Scientist: This site on an Oscillospiraceae aspartate kinase asks a binder to satisfy an exposed strand edge while covering a neighbouring helix that mixes greasy and charged side chains. We start from a 66-residue minibinder.

Target: MIKTITDIEFFPEVAIVTLNNIPNTPSSIANILSVIAENGISIDMISQTEPYKDKINLSFTLSQDDLSEVIGLTGKFKSLAPSIKADINGNNTKILLSGDGMRSESGVAAELFSLFAKENIRVKLITTAETEISCLIDIKDVEAAKKILL

Starting binder: MRRFRFYFSGRVNRRFRRLLRRILDALERLDGDDITIYIRRDDERNYYYIRFDFADGFVIYLEVSA

How do they meet?

Colleague: The binder's fourth strand pairs with the target's backbone from Ala86 to Gly90, while its helix lies against the target's helix around Ile71. These structures and outcomes are all model predictions, so experiments might show something different. Each design mutates the reference, the best binder so far.

Scientist: Tell me what arginine 29 to asparagine, phenylalanine 58 to methionine and isoleucine 60 to glutamate do to affinity.

Colleague: They lower it sharply in the prediction, leaving no reliable pose. Arg29 forms a salt bridge with target Glu69, while Phe58 and Ile60 cover target Thr74. Glutamate probably pays heavily for putting charge where Ile60 meets the target's nonpolar Ala86 and Ile88.

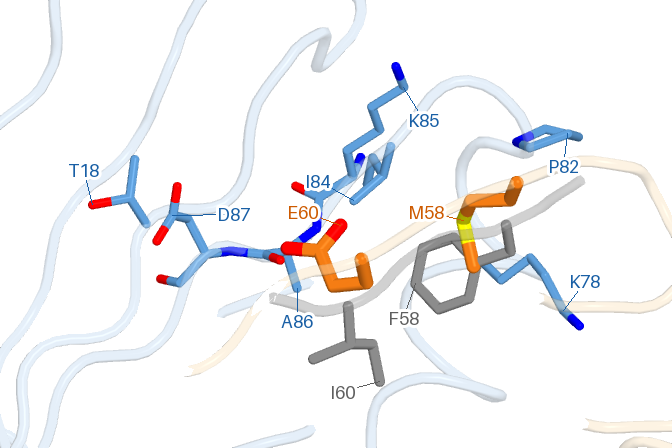
Phenylalanine 58 to methionine and isoleucine 60 to glutamate, overlaid on the earlier pose near target Lys78, Ala86 and Asp87, with old side chains gray, new ones orange and target residues blue. Here and below, any dashes link polar atoms that lie close in one sampled model; the text counts only contacts that most of the models share.

Scientist: Is the design with isoleucine 23 to methionine and phenylalanine 54 to aspartate predicted to bind more strongly?

Colleague: No, more weakly, and its placement is uncertain. Ile23 rests on target Ser68 and Ile71, whereas Phe54 only grazes target Thr74. Flexible methionine may fit less snugly, or aspartate may disturb the binder's third strand.

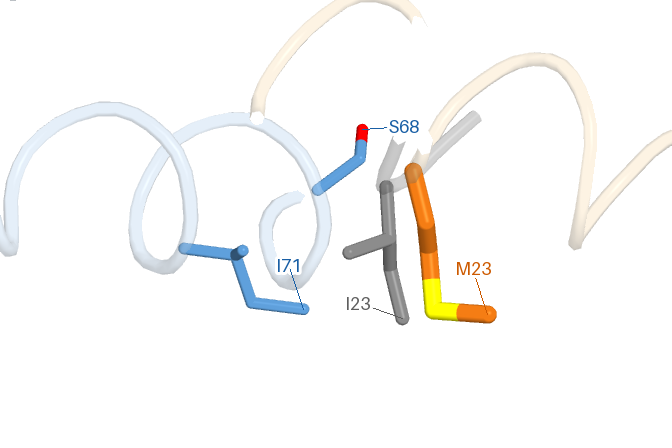
Isoleucine 23 to methionine, beside target Ser68 and Ile71.

Scientist: Would tyrosine 47 to isoleucine, phenylalanine 58 to glutamine and serine 65 to aspartate make a stronger or weaker candidate?

Colleague: Much weaker, the model suggests, with no settled docking. Isoleucine cannot make Tyr47's hydrogen bond to target Asp138, and glutamine replaces the ring lying against target Thr74 and Lys78. Aspartate adds charge beside target Asn91. Any of them could contribute.

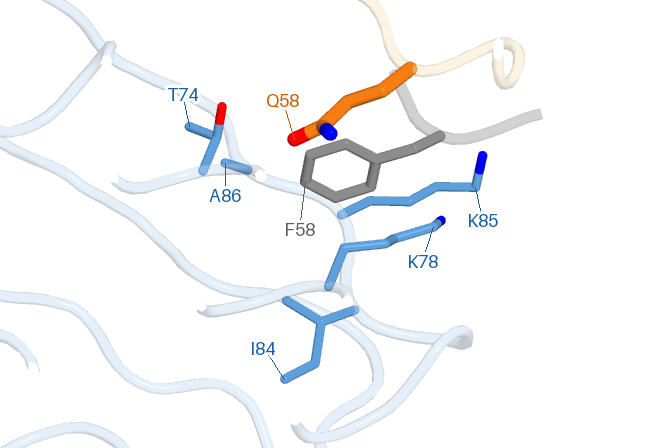
Phenylalanine 58 to glutamine, near target Thr74, Lys78 and Ile84.

Scientist: What is the expected affinity change for arginine 22 to glutamate with leucine 27 to alanine?

Colleague: A large decrease, without a dependable pose. Both sit on the binder's helix. Arg22 donates a hydrogen bond to the backbone of target Asp65, which glutamate cannot do, and alanine is probably too short to replace Leu27 against target Ile71.

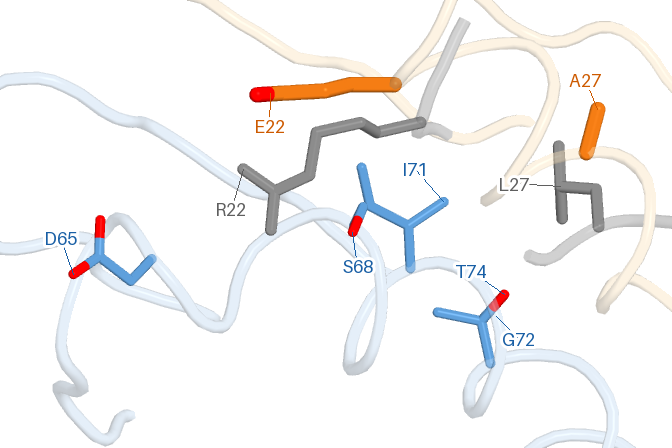
Arginine 22 to glutamate and leucine 27 to alanine, near target Asp65 and Ile71.

Scientist: Claim: a design with arginine 29 to tyrosine and serine 65 to tyrosine binds about as well as the reference. True or false?

Colleague: True, as predicted, so the reference stays. Position 29 loses its salt bridge to target Glu69. Tyr65 keeps the backbone hydrogen bond to target Asn91 and also reaches target Ile139. Either both changes matter little or they cancel.

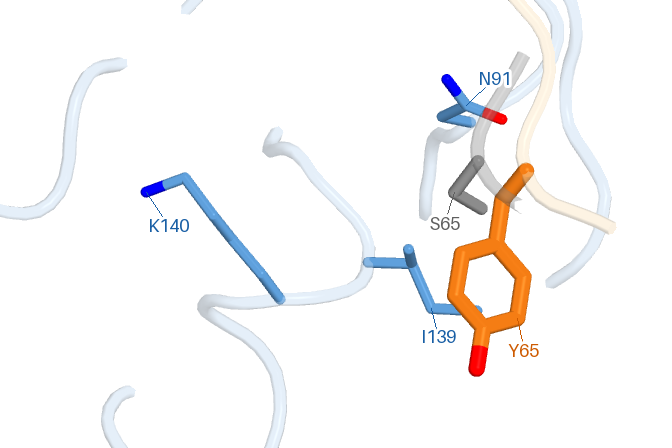
Serine 65 to tyrosine, beside target Asn91, Ile139 and Lys140.

Scientist: Tell me what isoleucine 23 to methionine, leucine 30 to alanine and valine 64 to alanine do.

Colleague: They lower predicted affinity, and the binder finds no clear position. Leu30 and Val64 lie over target Gly72 and Gly90, respectively. Glycine offers no side chain, so shrinking its partner may leave a gap. Met23 again replaces the isoleucine against target Ile71, so the cause is ambiguous.

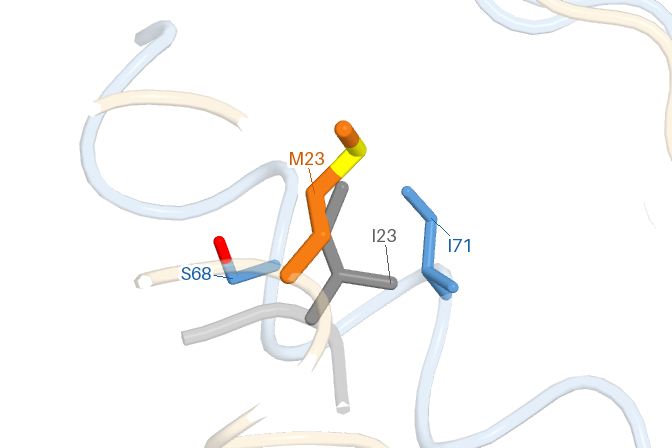
Isoleucine 23 to methionine, with target Ser68 and Ile71.

Scientist: Is arginine 22 to tyrosine with leucine 30 to threonine predicted to strengthen binding?

Colleague: No, it appears to weaken it, and the arrangement is unresolved. Tyrosine removes the arginine that reaches the backbone of target Asp65. Threonine is shorter than leucine and less comfortable in a helix, so it may cover target Gly72 poorly.

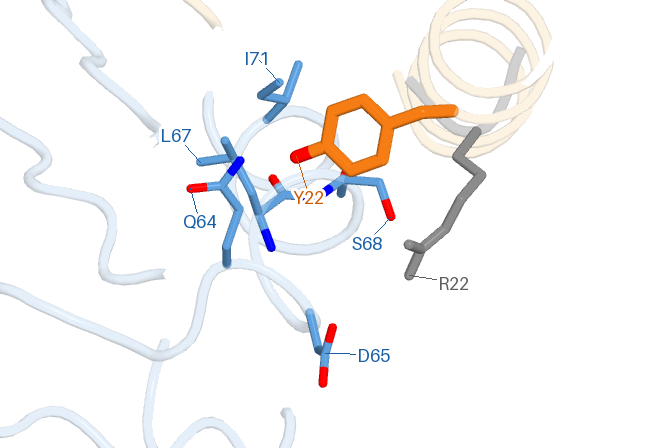
Arginine 22 to tyrosine, near target Gln64, Asp65 and Ser68.

Scientist: Would arginine 45 to glutamate, leucine 62 to glutamine and serine 65 to asparagine give a stronger or weaker candidate?

Colleague: Far weaker by prediction, with no trustworthy complex. Arg45, in a loop, contacts target Lys140 through a backbone hydrogen bond, and Ser65 meets target Asn91. I suspect glutamine, which puts a polar amide where Leu62 presses against target Ile88.

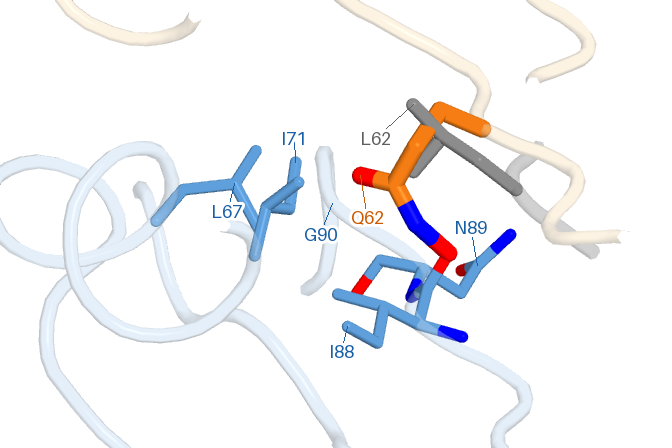
Leucine 62 to glutamine, near target Leu67, Ile71 and Ile88.

Scientist: What affinity change is expected from aspartate 33 to glutamate with serine 65 to asparagine?

Colleague: None to speak of, so neither is kept. The longer Glu33 gains a salt bridge to target Lys78. Asn65 retains target Asn91, touches Ile139 and hydrogen-bonds to Asp138. Such peripheral polar contacts may barely repay the water they displace. Asn65 does look tolerable, which points suspicion at its companions in the previous design.

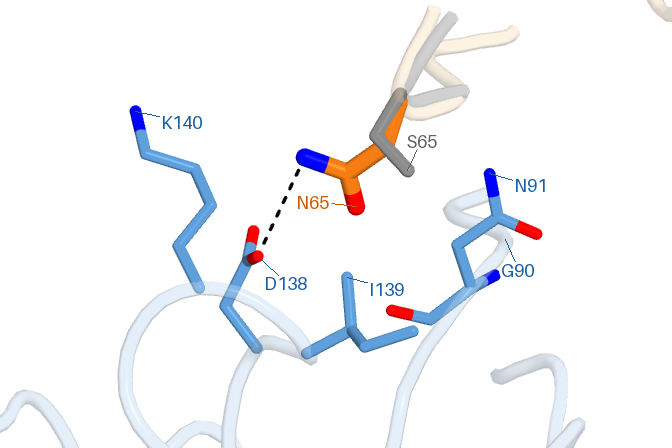
Serine 65 to asparagine, beside target Asn91, Asp138 and Ile139.

Scientist: Claim: tyrosine 61 to tryptophan with leucine 62 to histidine leaves binding about equal. True or false?

Colleague: False; predicted binding is far worse, and no pose is convincing. Tyr61 pairs with target Ala86 and Ile88 through its backbone, which tryptophan could also do. Histidine, like glutamine before it, brings polarity to Leu62's spot against target Ile88, making it the likelier cause.

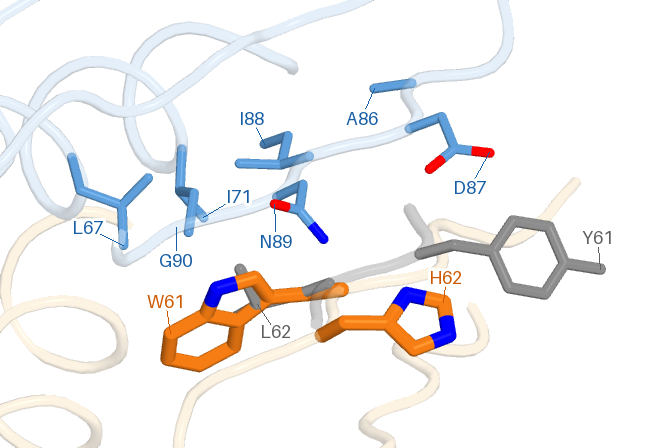
Tyrosine 61 to tryptophan and leucine 62 to histidine, overlaid on the earlier pose near target Ala86, Asp87 and Ile88.

Scientist: Tell me what arginine 15 to tyrosine, leucine 30 to histidine and tyrosine 61 to arginine do.

Colleague: They raise predicted affinity greatly, and this becomes the reference. Arg61 preserves the strand pairing and now lies against target Asp87, plausibly helped by their opposite charges. His30 still covers target Gly72, and Tyr15 only brushes target Gln64 and Asn91. Ser65 loses its snug fit against that asparagine. The contact changes are modest for such a gain, and no mutation can take sole credit.

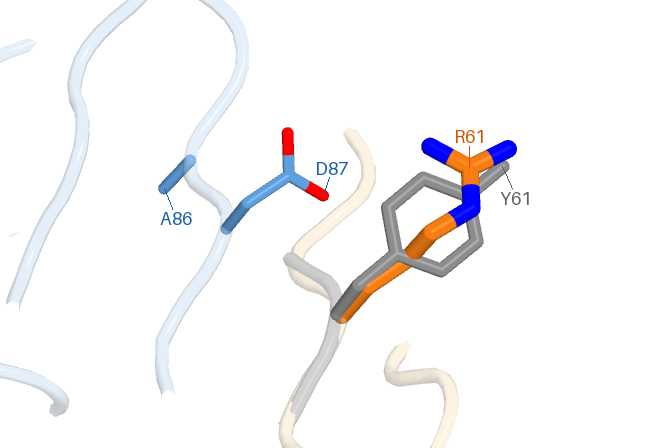
Tyrosine 61 to arginine, beside target Ala86 and Asp87.

Scientist: Is arginine 17 to leucine with phenylalanine 54 to tyrosine predicted to bind more strongly?

Colleague: Yes, and both carry forward. Position 17 makes no lasting target contact either way. Tyr54 settles against target Lys78, which phenylalanine only skims; lysine's long hydrocarbon stem suits an aromatic ring. His30 also gains a hydrogen bond to target Glu69 and contact with Leu73. Meanwhile Leu27 shifts from target Ile71 to Gly72 and Ile60 leaves target Ile88, so the gain may reflect a wider resettling.

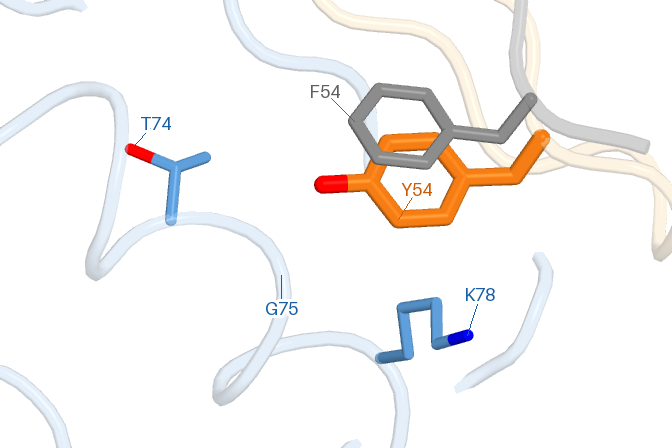
Phenylalanine 54 to tyrosine, near target Thr74, Gly75 and Lys78.

Scientist: Would tyrosine 15 to glutamate, arginine 22 to lysine and phenylalanine 58 to serine be stronger or weaker?

Colleague: Much weaker, the prediction says. Phe58 spans target Thr74, Gly75, Lys78 and Ile84, but serine keeps only the lysine, and binder Phe52 slips off target Ile71. Glu15 loses a faint contact, and Lys22 grazes target Ser68 as arginine does. The missing ring seems the main cost, even though Arg61 gains a salt bridge to target Asp87.

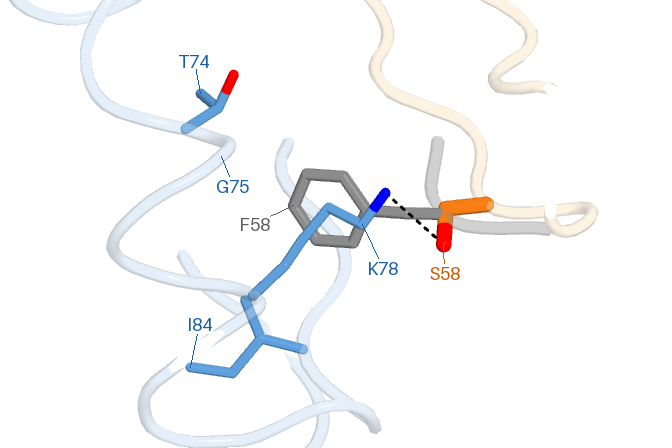
Phenylalanine 58 to serine, near target Thr74, Gly75, Lys78 and Ile84.

Scientist: What is the expected affinity change for alanine 26 to proline, valine 59 to alanine and arginine 61 to lysine?

Colleague: A steep decrease, with the binder's position left in doubt. Proline could kink the helix where Ala26 passes target Ser68, Glu69 and Gly72. Val59 pairs with the backbone of target Ala86, and alanine favors strands less. Lysine keeps the positive charge near target Asp87, so this says little about lysine itself.

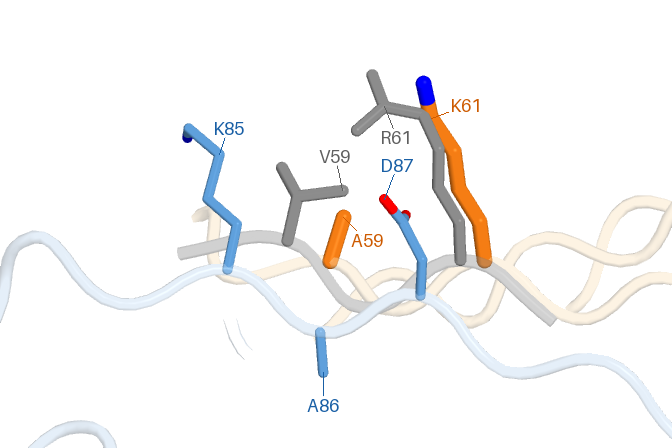
Arginine 61 to lysine and valine 59 to alanine, beside target Lys85, Ala86 and Asp87.

Scientist: Claim: leucine 27 to phenylalanine with glutamate 63 to lysine matches the reference. True or false?

Colleague: False; it is predicted to bind better and becomes the reference. The larger Phe27 covers both target Ile71 and Gly72, where leucine reaches only the glycine. Lys63 keeps the backbone pairing with target Ile88 and Gly90 and leans on Asn89, despite the like charge of target Lys124 nearby. Elsewhere, His30 gains target Lys76 and Ser65 nestles against target Asn91 again, while Val64 leaves target Gly90. Fuller packing probably helps, though the mutations aren't separated.

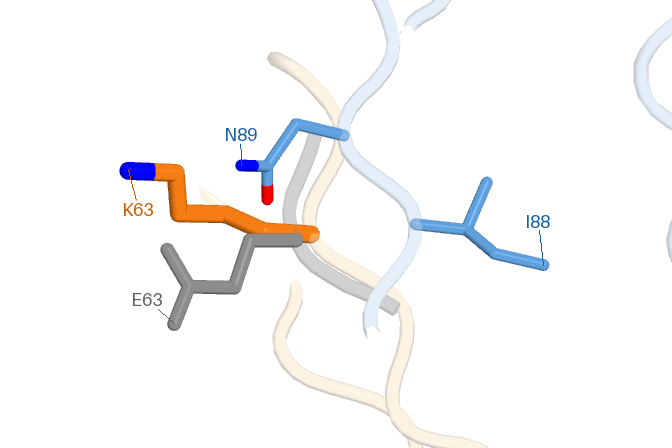
Glutamate 63 to lysine, beside target Ile88 and Asn89.

Scientist: Tell me what arginine 22 to histidine with isoleucine 23 to asparagine does.

Colleague: It lowers predicted affinity drastically, and no binding mode stands out. Arg22 now scarcely reaches target Ser68, whereas Ile23 sits firmly against that serine and Ile71. A polar asparagine in this greasy contact is the more plausible problem.

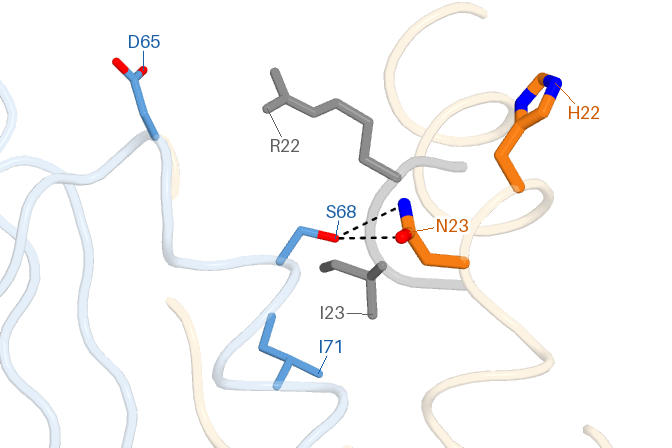
Isoleucine 23 to asparagine and arginine 22 to histidine, near target Asp65, Ser68 and Ile71.

Scientist: Is isoleucine 60 to valine with lysine 63 to glutamine predicted to bind more strongly?

Colleague: No, more weakly. Valine, a carbon shorter, holds target Thr74 and Ala86 but misses Ile88, which isoleucine reaches in this reference. Gln63 removes the like-charge pairing with target Lys124 but loses contact with Asn89. Tyr54 trades packing against target Lys78 for hydrogen bonds to Thr74 and Gly75. Those apparently don't make up for the lost packing.

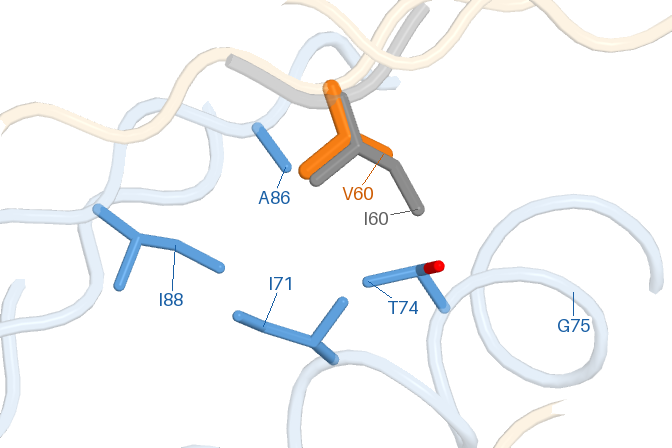
Isoleucine 60 to valine, near target Thr74, Ala86 and Ile88.

Scientist: Would phenylalanine 52 to tyrosine with phenylalanine 58 to tyrosine be a stronger or weaker candidate?

Colleague: Far weaker, as modelled. Tyr52 still meets target Ile71, but Tyr58 loses target Thr74 and Ile84, keeping only Lys78, and Ile60 comes away from target Ala86. Hydroxyls may be hard to accommodate in these nonpolar spaces, and new hydrogen bonds from Tyr15 and Arg22 don't compensate.

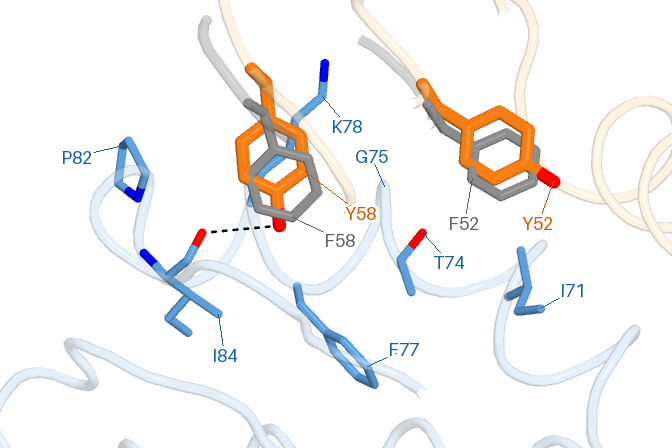
Phenylalanine 58 to tyrosine and phenylalanine 52 to tyrosine, near target Ile71, Thr74, Lys78 and Ile84.

Scientist: Which design is best overall?

Colleague: The reference carrying Tyr15, Leu17, Phe27, His30, Tyr54, Arg61 and Lys63. It has a confidently modelled interface and is predicted to bind far better than the starting design.

Final binder: MRRFRFYFSGRVNRYFLRLLRRILDAFERHDGDDITIYIRRDDERNYYYIRFDYADGFVIRLKVSA

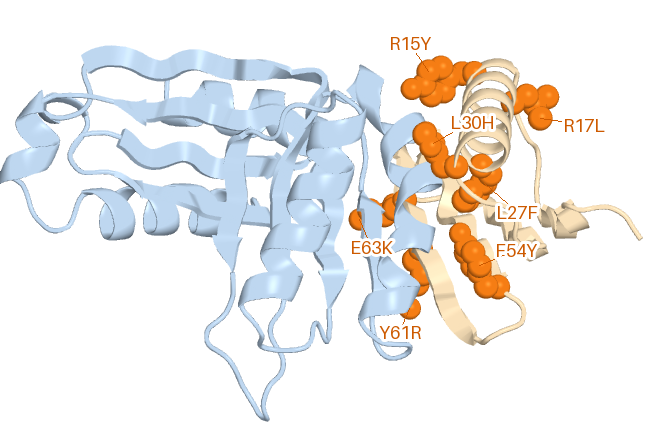
The whole final complex, with the target pale blue, the binder pale orange and side chains that differ from the start as orange spheres.

Scientist: So what does this target want from a binder?

Colleague: The predictions favor a strand that pairs with target Ala86, Ile88 and Gly90, beside a well-filled nonpolar core. On the binder, that means Ile23, Phe27 and Phe52 against target Ile71, Phe58 against Thr74 and Ile84, and Ile60 and Leu62 against Ile88. Around that core, they favor binder His30 over target Gly72 and bonded to Glu69, Tyr54 along target Lys78, Arg61 in a salt bridge with target Asp87, and Lys63 against target Asn89. Position 65 tolerates several side chains, and extra polar contacts at the rim bring no clear benefit alone.

They argue against shrinking the core side chains, making them polar, even by a hydroxyl at 52 and 58, or putting proline in the helix. Since the mutations come in groups, these preferences are firmer as a pattern than at any single position.